Side chains at the interface of a ZBTB5 minibinder

A histidine sits among the helical residues of this site, which also takes in a methionine-rich surface, an acidic loop and a strand. They belong to our target, the BTB domain of human zinc finger and BTB domain-containing protein 5 (ZBTB5).

Target sequence: CDCVIVVGNRHFKAHRSVLAACSTHFRALFSVAEGDQTMNMIQLDSEVVTAEAFAALIDMMYTSTLMLGE

Starting 94-residue minibinder: SNSNKKLAKLSKKESLELAIDIFGNVFARFITVKLEKEGKMDKKVKKKIKKIDKLLDKDPKKAAKIIKELIELLPDKIRKKAMIVLKSIKKILN

The predicted pose of the binder on its target:
Amino acid sequence: CDCVIVVGNRHFKAHRSVLAACSTHFRALFSVAEGDQTMNMIQLDSEVVTAEAFAALIDMMYTSTLMLGE
Amino acid sequence: SNSNKKLAKLSKKESLELAIDIFGNVFARFITVKLEKEGKMDKKVKKKIKKIDKLLDKDPKKAAKIIKELIELLPDKIRKKAMIVLKSIKKILN
């Protein structure tokens, strides 16, 4: 894993490549990388996206990526 | 950037746009793949999927109703996870 998504008090370890494959917003966020200075912690607003909802979304992102690429 | 560790804090608007982006891209396709694997991809279900694609931008509440119908066809563990996401997004859209 090469980044952490923070939602409220929950931390989700993830891979930038998986997030970027499923979201233009994540792709744009990671494309501002400067050497080893890419975003490695991303905090979402937990009032609009609950930790439970994001947990379900990240599980679906990884499952979808596995089905398509591997 | 000037640091080796960077934190990006998304605004409420950015967080909402992210959720909708993921919802449209991953959620609908994920359900399609799972229904195909469960042998539940018939002509009626395919028509509902096409209807969702049309409605996501125009009437997301109506799209959410149809998505819920498709979620009910999924196995219990997956269905529960998908319902959590759907409920959160419906609350935001209201």
């Amino acid at each position: 894993c090469d980044c952490v998504i923070v939602v409220g008090n929950r931390h989700f370890k993830a891979h930038r490549s998986v997030l970027a494959a499923c979201s233009t917003h994540f792709r744009a966020l990671f494309s501002v990388a400067e050497g080893d200075q890419t975003m490695n912690m991303i905090q979402l607003d937990s009032e609009v996206v609950t930790a439970e909802a994001f947990a379900a979304l990240i599980d679906m992102m990884y499952t979808s990526t596995l089905m398509l690429g591997e | 950037s000037n640091s080796n560790k960077k934190l990006a804090k998304l605004s409420k608007k950015e967080s909402l746009e992210l959720a909708i982006d993921i919802f449209g891209n991953v959620f609908a396709r994920f359900i399609t793949v799972k229904l195909e694997k469960e042998g539940k991809m018939d002509k009626k279900v395919k028509k509902k999927i096409k209807k969702i694609d049309k409605l996501l931008d125009k009437d997301p509440k109506k799209a959410a109703k149809i998505i819920k119908e498709l979620i009910e066809l999924l196995p219990d563990k997956i269905r529960k996870k998908a319902m959590i996401v759907l409920k959160s997004i419906k609350k935001i859209l209201n």

All structures and binding outcomes here are computed predictions, never tested in an assay. Each step mutates the best binder so far, called the reference, and is compared with it. Residues are the binder's unless labelled as the target's.

Step 1. Strand residue L7 touches target M41, and L18 in helix 1 meets target H25, F26 and L44. Can you tell me whether L7Y with L18W improves or worsens binding?

Result: Neither; the prediction looks neutral. Y7 and W18 add hydrogen bonds to target Q43 and S23 respectively, but losses elsewhere may offset them.

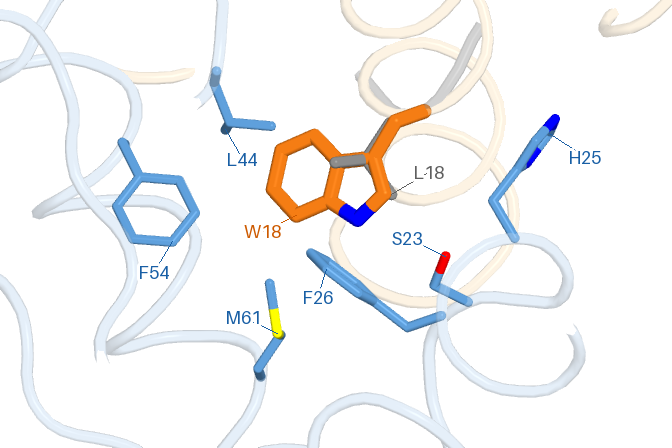
L18W near target S23, F26 and L44, with the old side chain gray, the new one orange and target residues blue. Dashes in these pictures mark polar contacts in a single prediction; only those that persist from model to model count as bonds in the text.

Step 2. Loop residue S11 grazes target D45, while K81 in helix 4 forms a salt bridge with target D59. Could S11N with K81Q give a tighter hold?

Result: No, the predicted hold is probably looser. Neutral Q81 loses the salt bridge, a plausible cause.

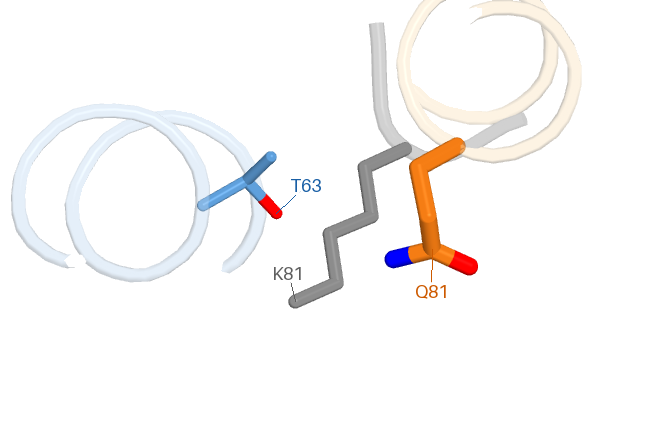
K81Q near target T63, with the old binder laid onto the new pose.

Step 3. K9 rests on target Q43, K12 pairs with target E47, and I22 lies against target L57 and M61. Are K9N, K12N and I22K tolerated without loss of affinity?

Result: No, predicted affinity falls sharply, and the binder cannot be placed reliably. A charge among hydrophobic residues may be responsible, though no mutation is isolated.

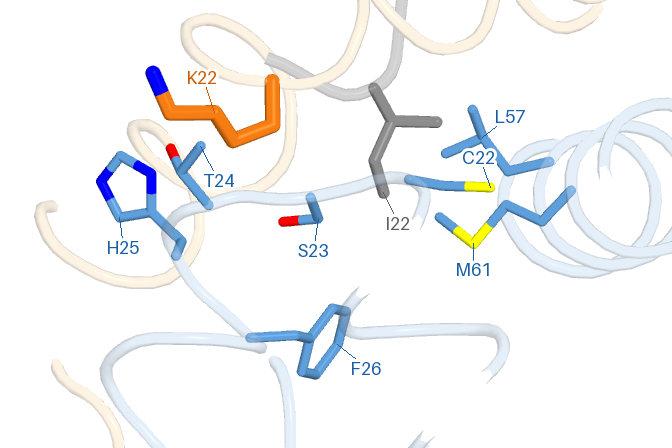
I22K near target F26, L57 and M61.

Step 4. Terminal S1 brushes target E34. In helix 4, V85 contacts target A56 and L57, and S88 skims target A53. Do S1N, V85A and S88N leave binding intact?

Result: Yes, predicted binding is essentially untouched. A85 meets target A56 and M60, and N88 reaches target E52 and A53, perhaps compensating for the smaller alanine.

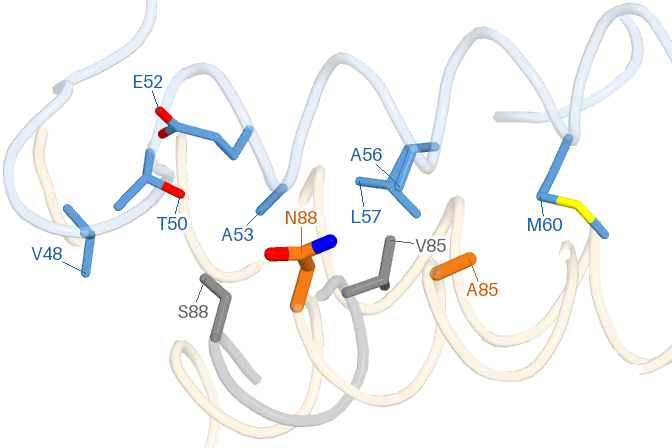
V85A and S88N near target E52, A53, A56 and M60.

Step 5. In helix 1, D21 hydrogen-bonds to target S23, T24 and H25, and K34 touches target M67. Do D21S and K34W improve or worsen binding?

Result: Neither, by prediction. Both replacements make only glancing contact, suggesting that the aspartate's hydrogen bonds bring little net benefit here.

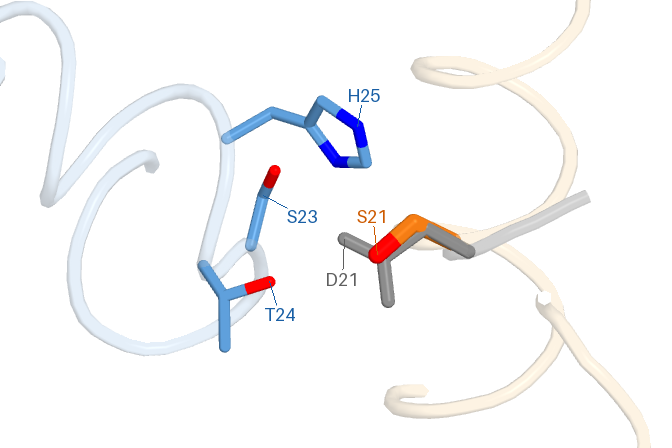
D21S beside target S23, T24 and H25.

Step 6. Loop residue K5 hardly reaches target N40, while V26 in helix 1 contacts target C22, M60 and M61. Could K5S with V26T tighten the hold?

Result: Yes, the predicted hold is slightly tighter, and both mutations enter the reference. T26 stays against target M60 and S5 remains peripheral, so the contacts leave the gain unexplained.

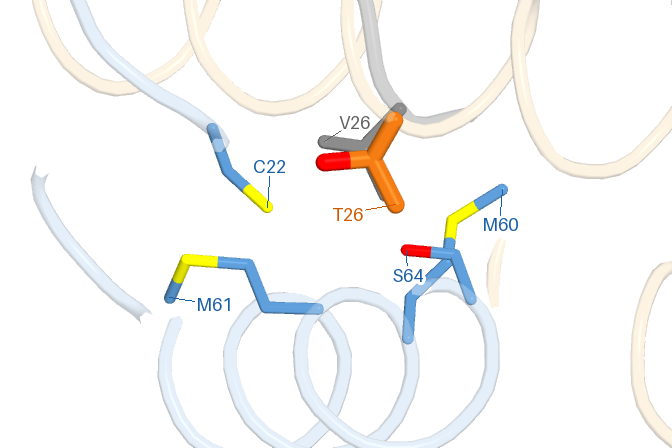
V26T near target C22, M60 and M61.

Step 7. K6 lies along target Q37, T38 and M39, and L7 against target M41 and I42. Are K6G and L7V tolerated?

Result: Yes, with predicted affinity about unchanged. Side-chain packing fades, but G6 keeps backbone hydrogen bonds to target N40 and M41, which may matter more.

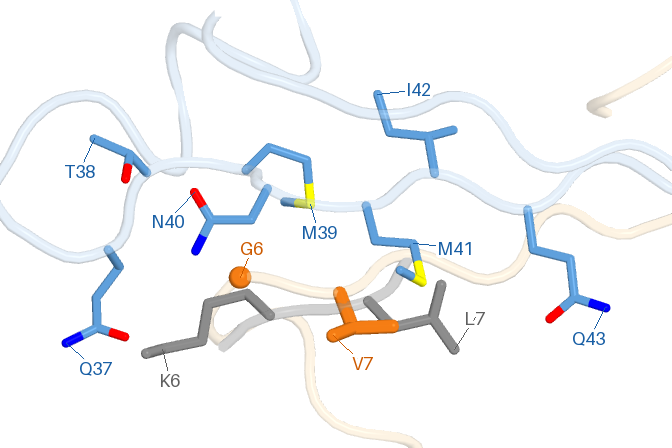
K6G and L7V along target Q37 to Q43.

Step 8. Strand residue A8 touches target M39, and F30 in helix 1 meets target T63 and M67. Do A8F and F30Q leave binding intact?

Result: Yes, modelled binding hardly moves. F8 reaches target L29, A33 and I42, while Q30 seems long enough to keep the ring's partners. A gain could also be masking a loss.

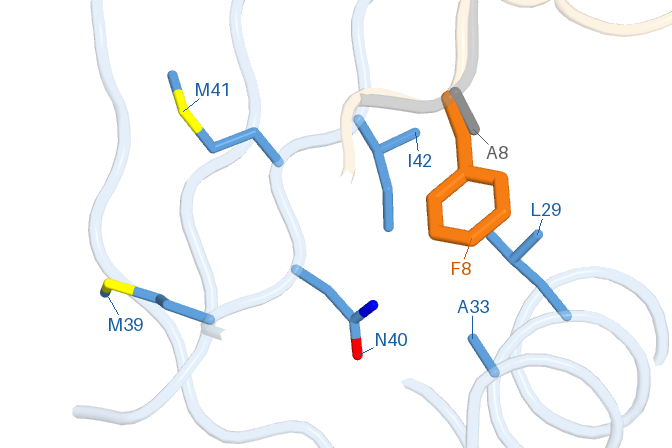
A8F near target L29, A33 and I42.

Step 9. In helix 1, L16 grazes target V48 and V49, I22 contacts target L57 and M61, and K34 meets target M67. Can you tell whether L16A, I22A and K34L improve or worsen binding?

Result: They greatly improve predicted binding and are carried forward. A22 retains target L57, L34 retains target M67, and A19 gains target V49. Smaller side chains may let the helix settle, and leucine may suit methionine better, but the credit belongs to the set.

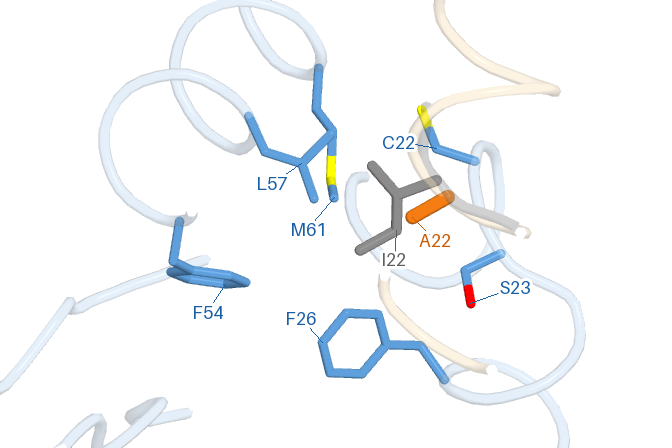
I22A near target F26, L57 and M61.

Step 10. K12 pairs with target E47, D21 hydrogen-bonds to target S23 and T24, and S88 skims target V48 and A53. Could K12R, D21S and S88W give a tighter hold?

Result: No, a looser hold is predicted. R12 adds a salt bridge to target D45, and W88 reaches target V49, A53 and L57. Yet A19 and A22 lose packing, so the bulky tryptophan may be displacing helix 1.

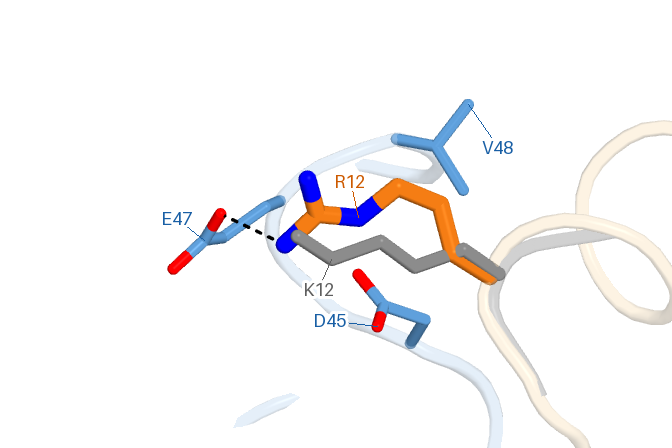
K12R beside target D45, E47 and V48.

Step 11. L7 rests on target M41, and I84 in helix 4 on target A56. Are L7F and I84W tolerated without loss of affinity?

Result: No, predicted affinity drops. F7 adds target Q43 and W84 keeps target A56, but K81, A82 and V85 lose contacts, suggesting crowding along helix 4.

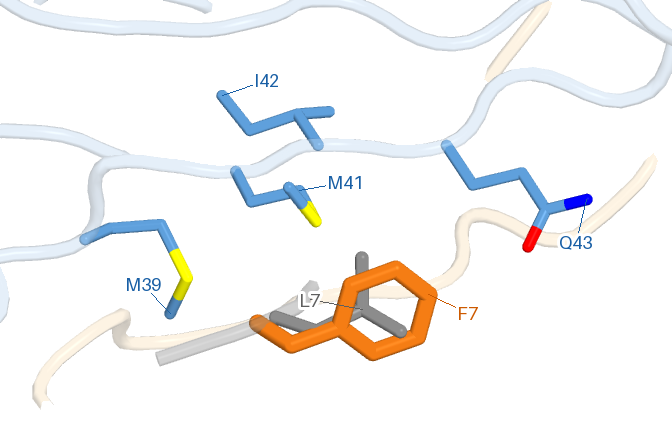
L7F near target M41 and Q43.

Step 12. K6 runs beside target Q37 to M39, and V85 meets target A56 and L57. Do K6Y and V85M leave binding intact?

Result: Yes, computed binding is much the same. Y6 hydrogen-bonds to target Q37 and M85 adds target M60. F23 loses that methionine, so the change may be merely a trade.

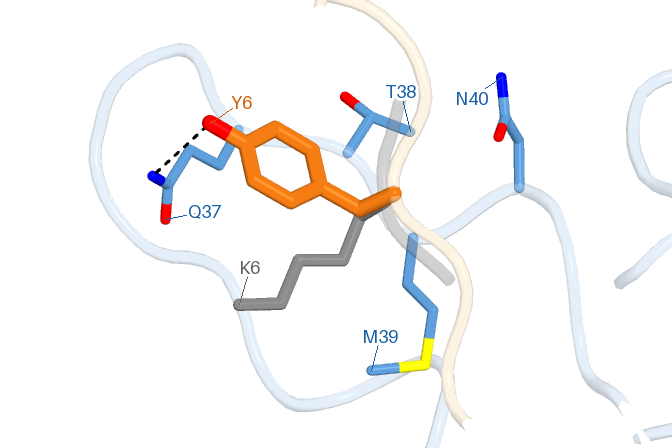
K6Y beside target Q37, T38, M39 and N40.

Step 13. D21 hydrogen-bonds to target S23 and T24 and leans on target H25, while I78 in helix 4 brushes target T63. Do D21F and I78H improve or worsen binding?

Result: They slightly improve predicted binding, and both join the reference. F21 lies against target H25, N25 bonds to the backbone of target T24, and H78 stays marginal. A ring against histidine plausibly avoids the cost of stripping water from aspartate.

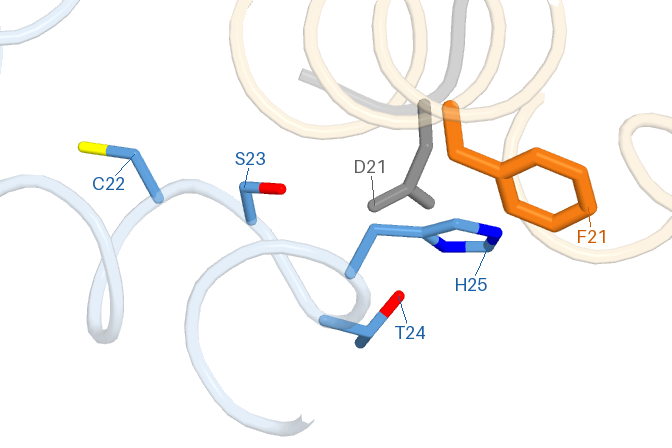
D21F beside target S23, T24 and H25.

Step 14. F21 contacts target H25, and N25, a turn along the helix, hydrogen-bonds to target T24. Could F21G with N25L tighten the hold?

Result: No, the predicted hold stays similar. L25 settles on target C22, perhaps making up for the missing ring.

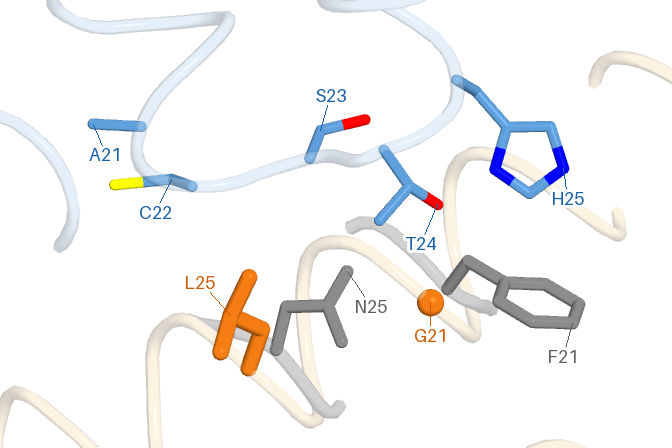
N25L and F21G near target C22, T24 and H25.

Step 15. K12 forms its salt bridge with target E47, and V33, far along helix 1, touches target M67 and L68. Are K12Y and V33I tolerated?

Result: Yes, with expected affinity about unchanged. Y12 lies against target D45, E47 and V48, and I33 adds target S64. Packing may substitute for the charge pair.

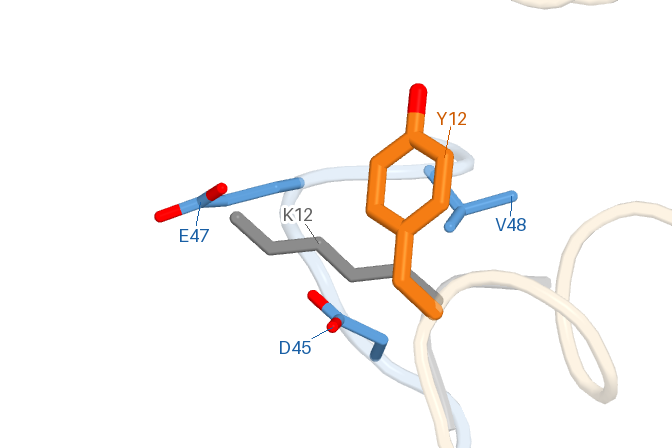
K12Y beside target D45, E47 and V48.

Step 16. F21 rests on target H25, and V85 on target A56 and L57. Do F21D and V85A leave binding intact?

Result: No, they impair predicted binding. D21 hydrogen-bonds to target T24 and H25, N25 loses its bonds to target T24, and A85 scarcely makes contact. Steps 4 and 13 point toward the aspartate, though the alanine may contribute.

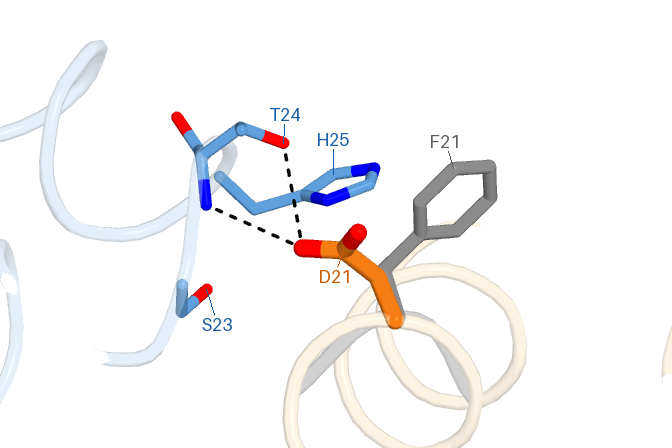
F21D beside target S23, T24 and H25.

Step 17. In helix 1, F21 meets target H25, F23 meets target L57 and M60, and F30 spans target M60, T63, S64 and M67. Can you tell me whether F21Y, F23W and F30N improve or worsen binding?

Result: They greatly worsen predicted binding. Y21 spreads onto target S23 and T24, W23 loses target M60, and N30 exchanges packing for hydrogen bonds. Poorer coverage of the methionines is a likely reason, though the effects cannot be separated.

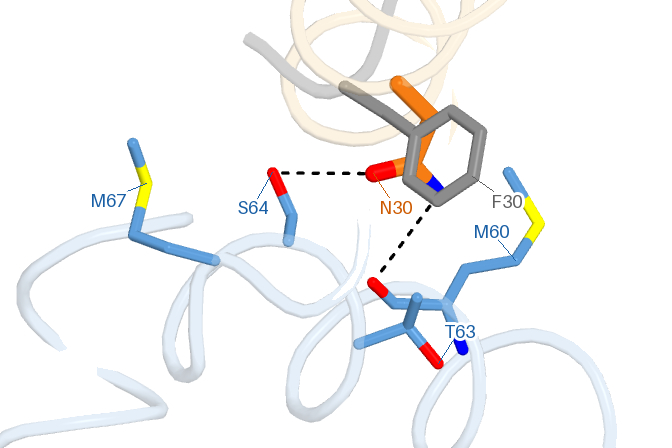
F30N near target M60, T63, S64 and M67.

The best variant overall comes from step 13. It carries K5S, L16A, D21F, I22A, V26T, K34L and I78H, and is predicted to bind far better than the start, with a confidently modelled interface.

Final sequence: SNSNSKLAKLSKKESAELAIFAFGNTFARFITVLLEKEGKMDKKVKKKIKKIDKLLDKDPKKAAKIIKELIELLPDKHRKKAMIVLKSIKKILN

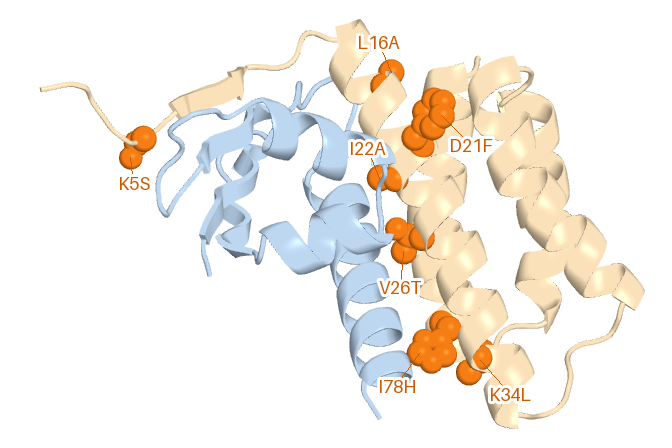
The final complex, with the target pale blue, the binder pale orange and side chains that differ from the start as orange spheres.

So what does this target want? The predictions favor a binder strand whose backbone, at positions 6 to 10, pairs with target M41 and Q43, with considerable freedom in the side chains at 6 to 8. Hydrophobic L10 and L18 meet target L44. Along helix 1, they favor small residues at 16 and 22 together with leucine at 34, while F23, T26 and F30 cover the surface around target M60. Phenylalanine at 21 appears modestly preferable to aspartate against target H25, though it is not essential. On helix 4, they favor lysine at 81 opposite target D59 and medium-sized hydrophobic residues at 84 and 85.

The predictions argue against a charge at 22, tryptophan at 84 or 88, and a larger ring at 23 combined with a short polar residue at 30. Each warning is an inference from mutations made in groups, and extra hydrogen bonds or salt bridges are no guarantee of better predicted binding.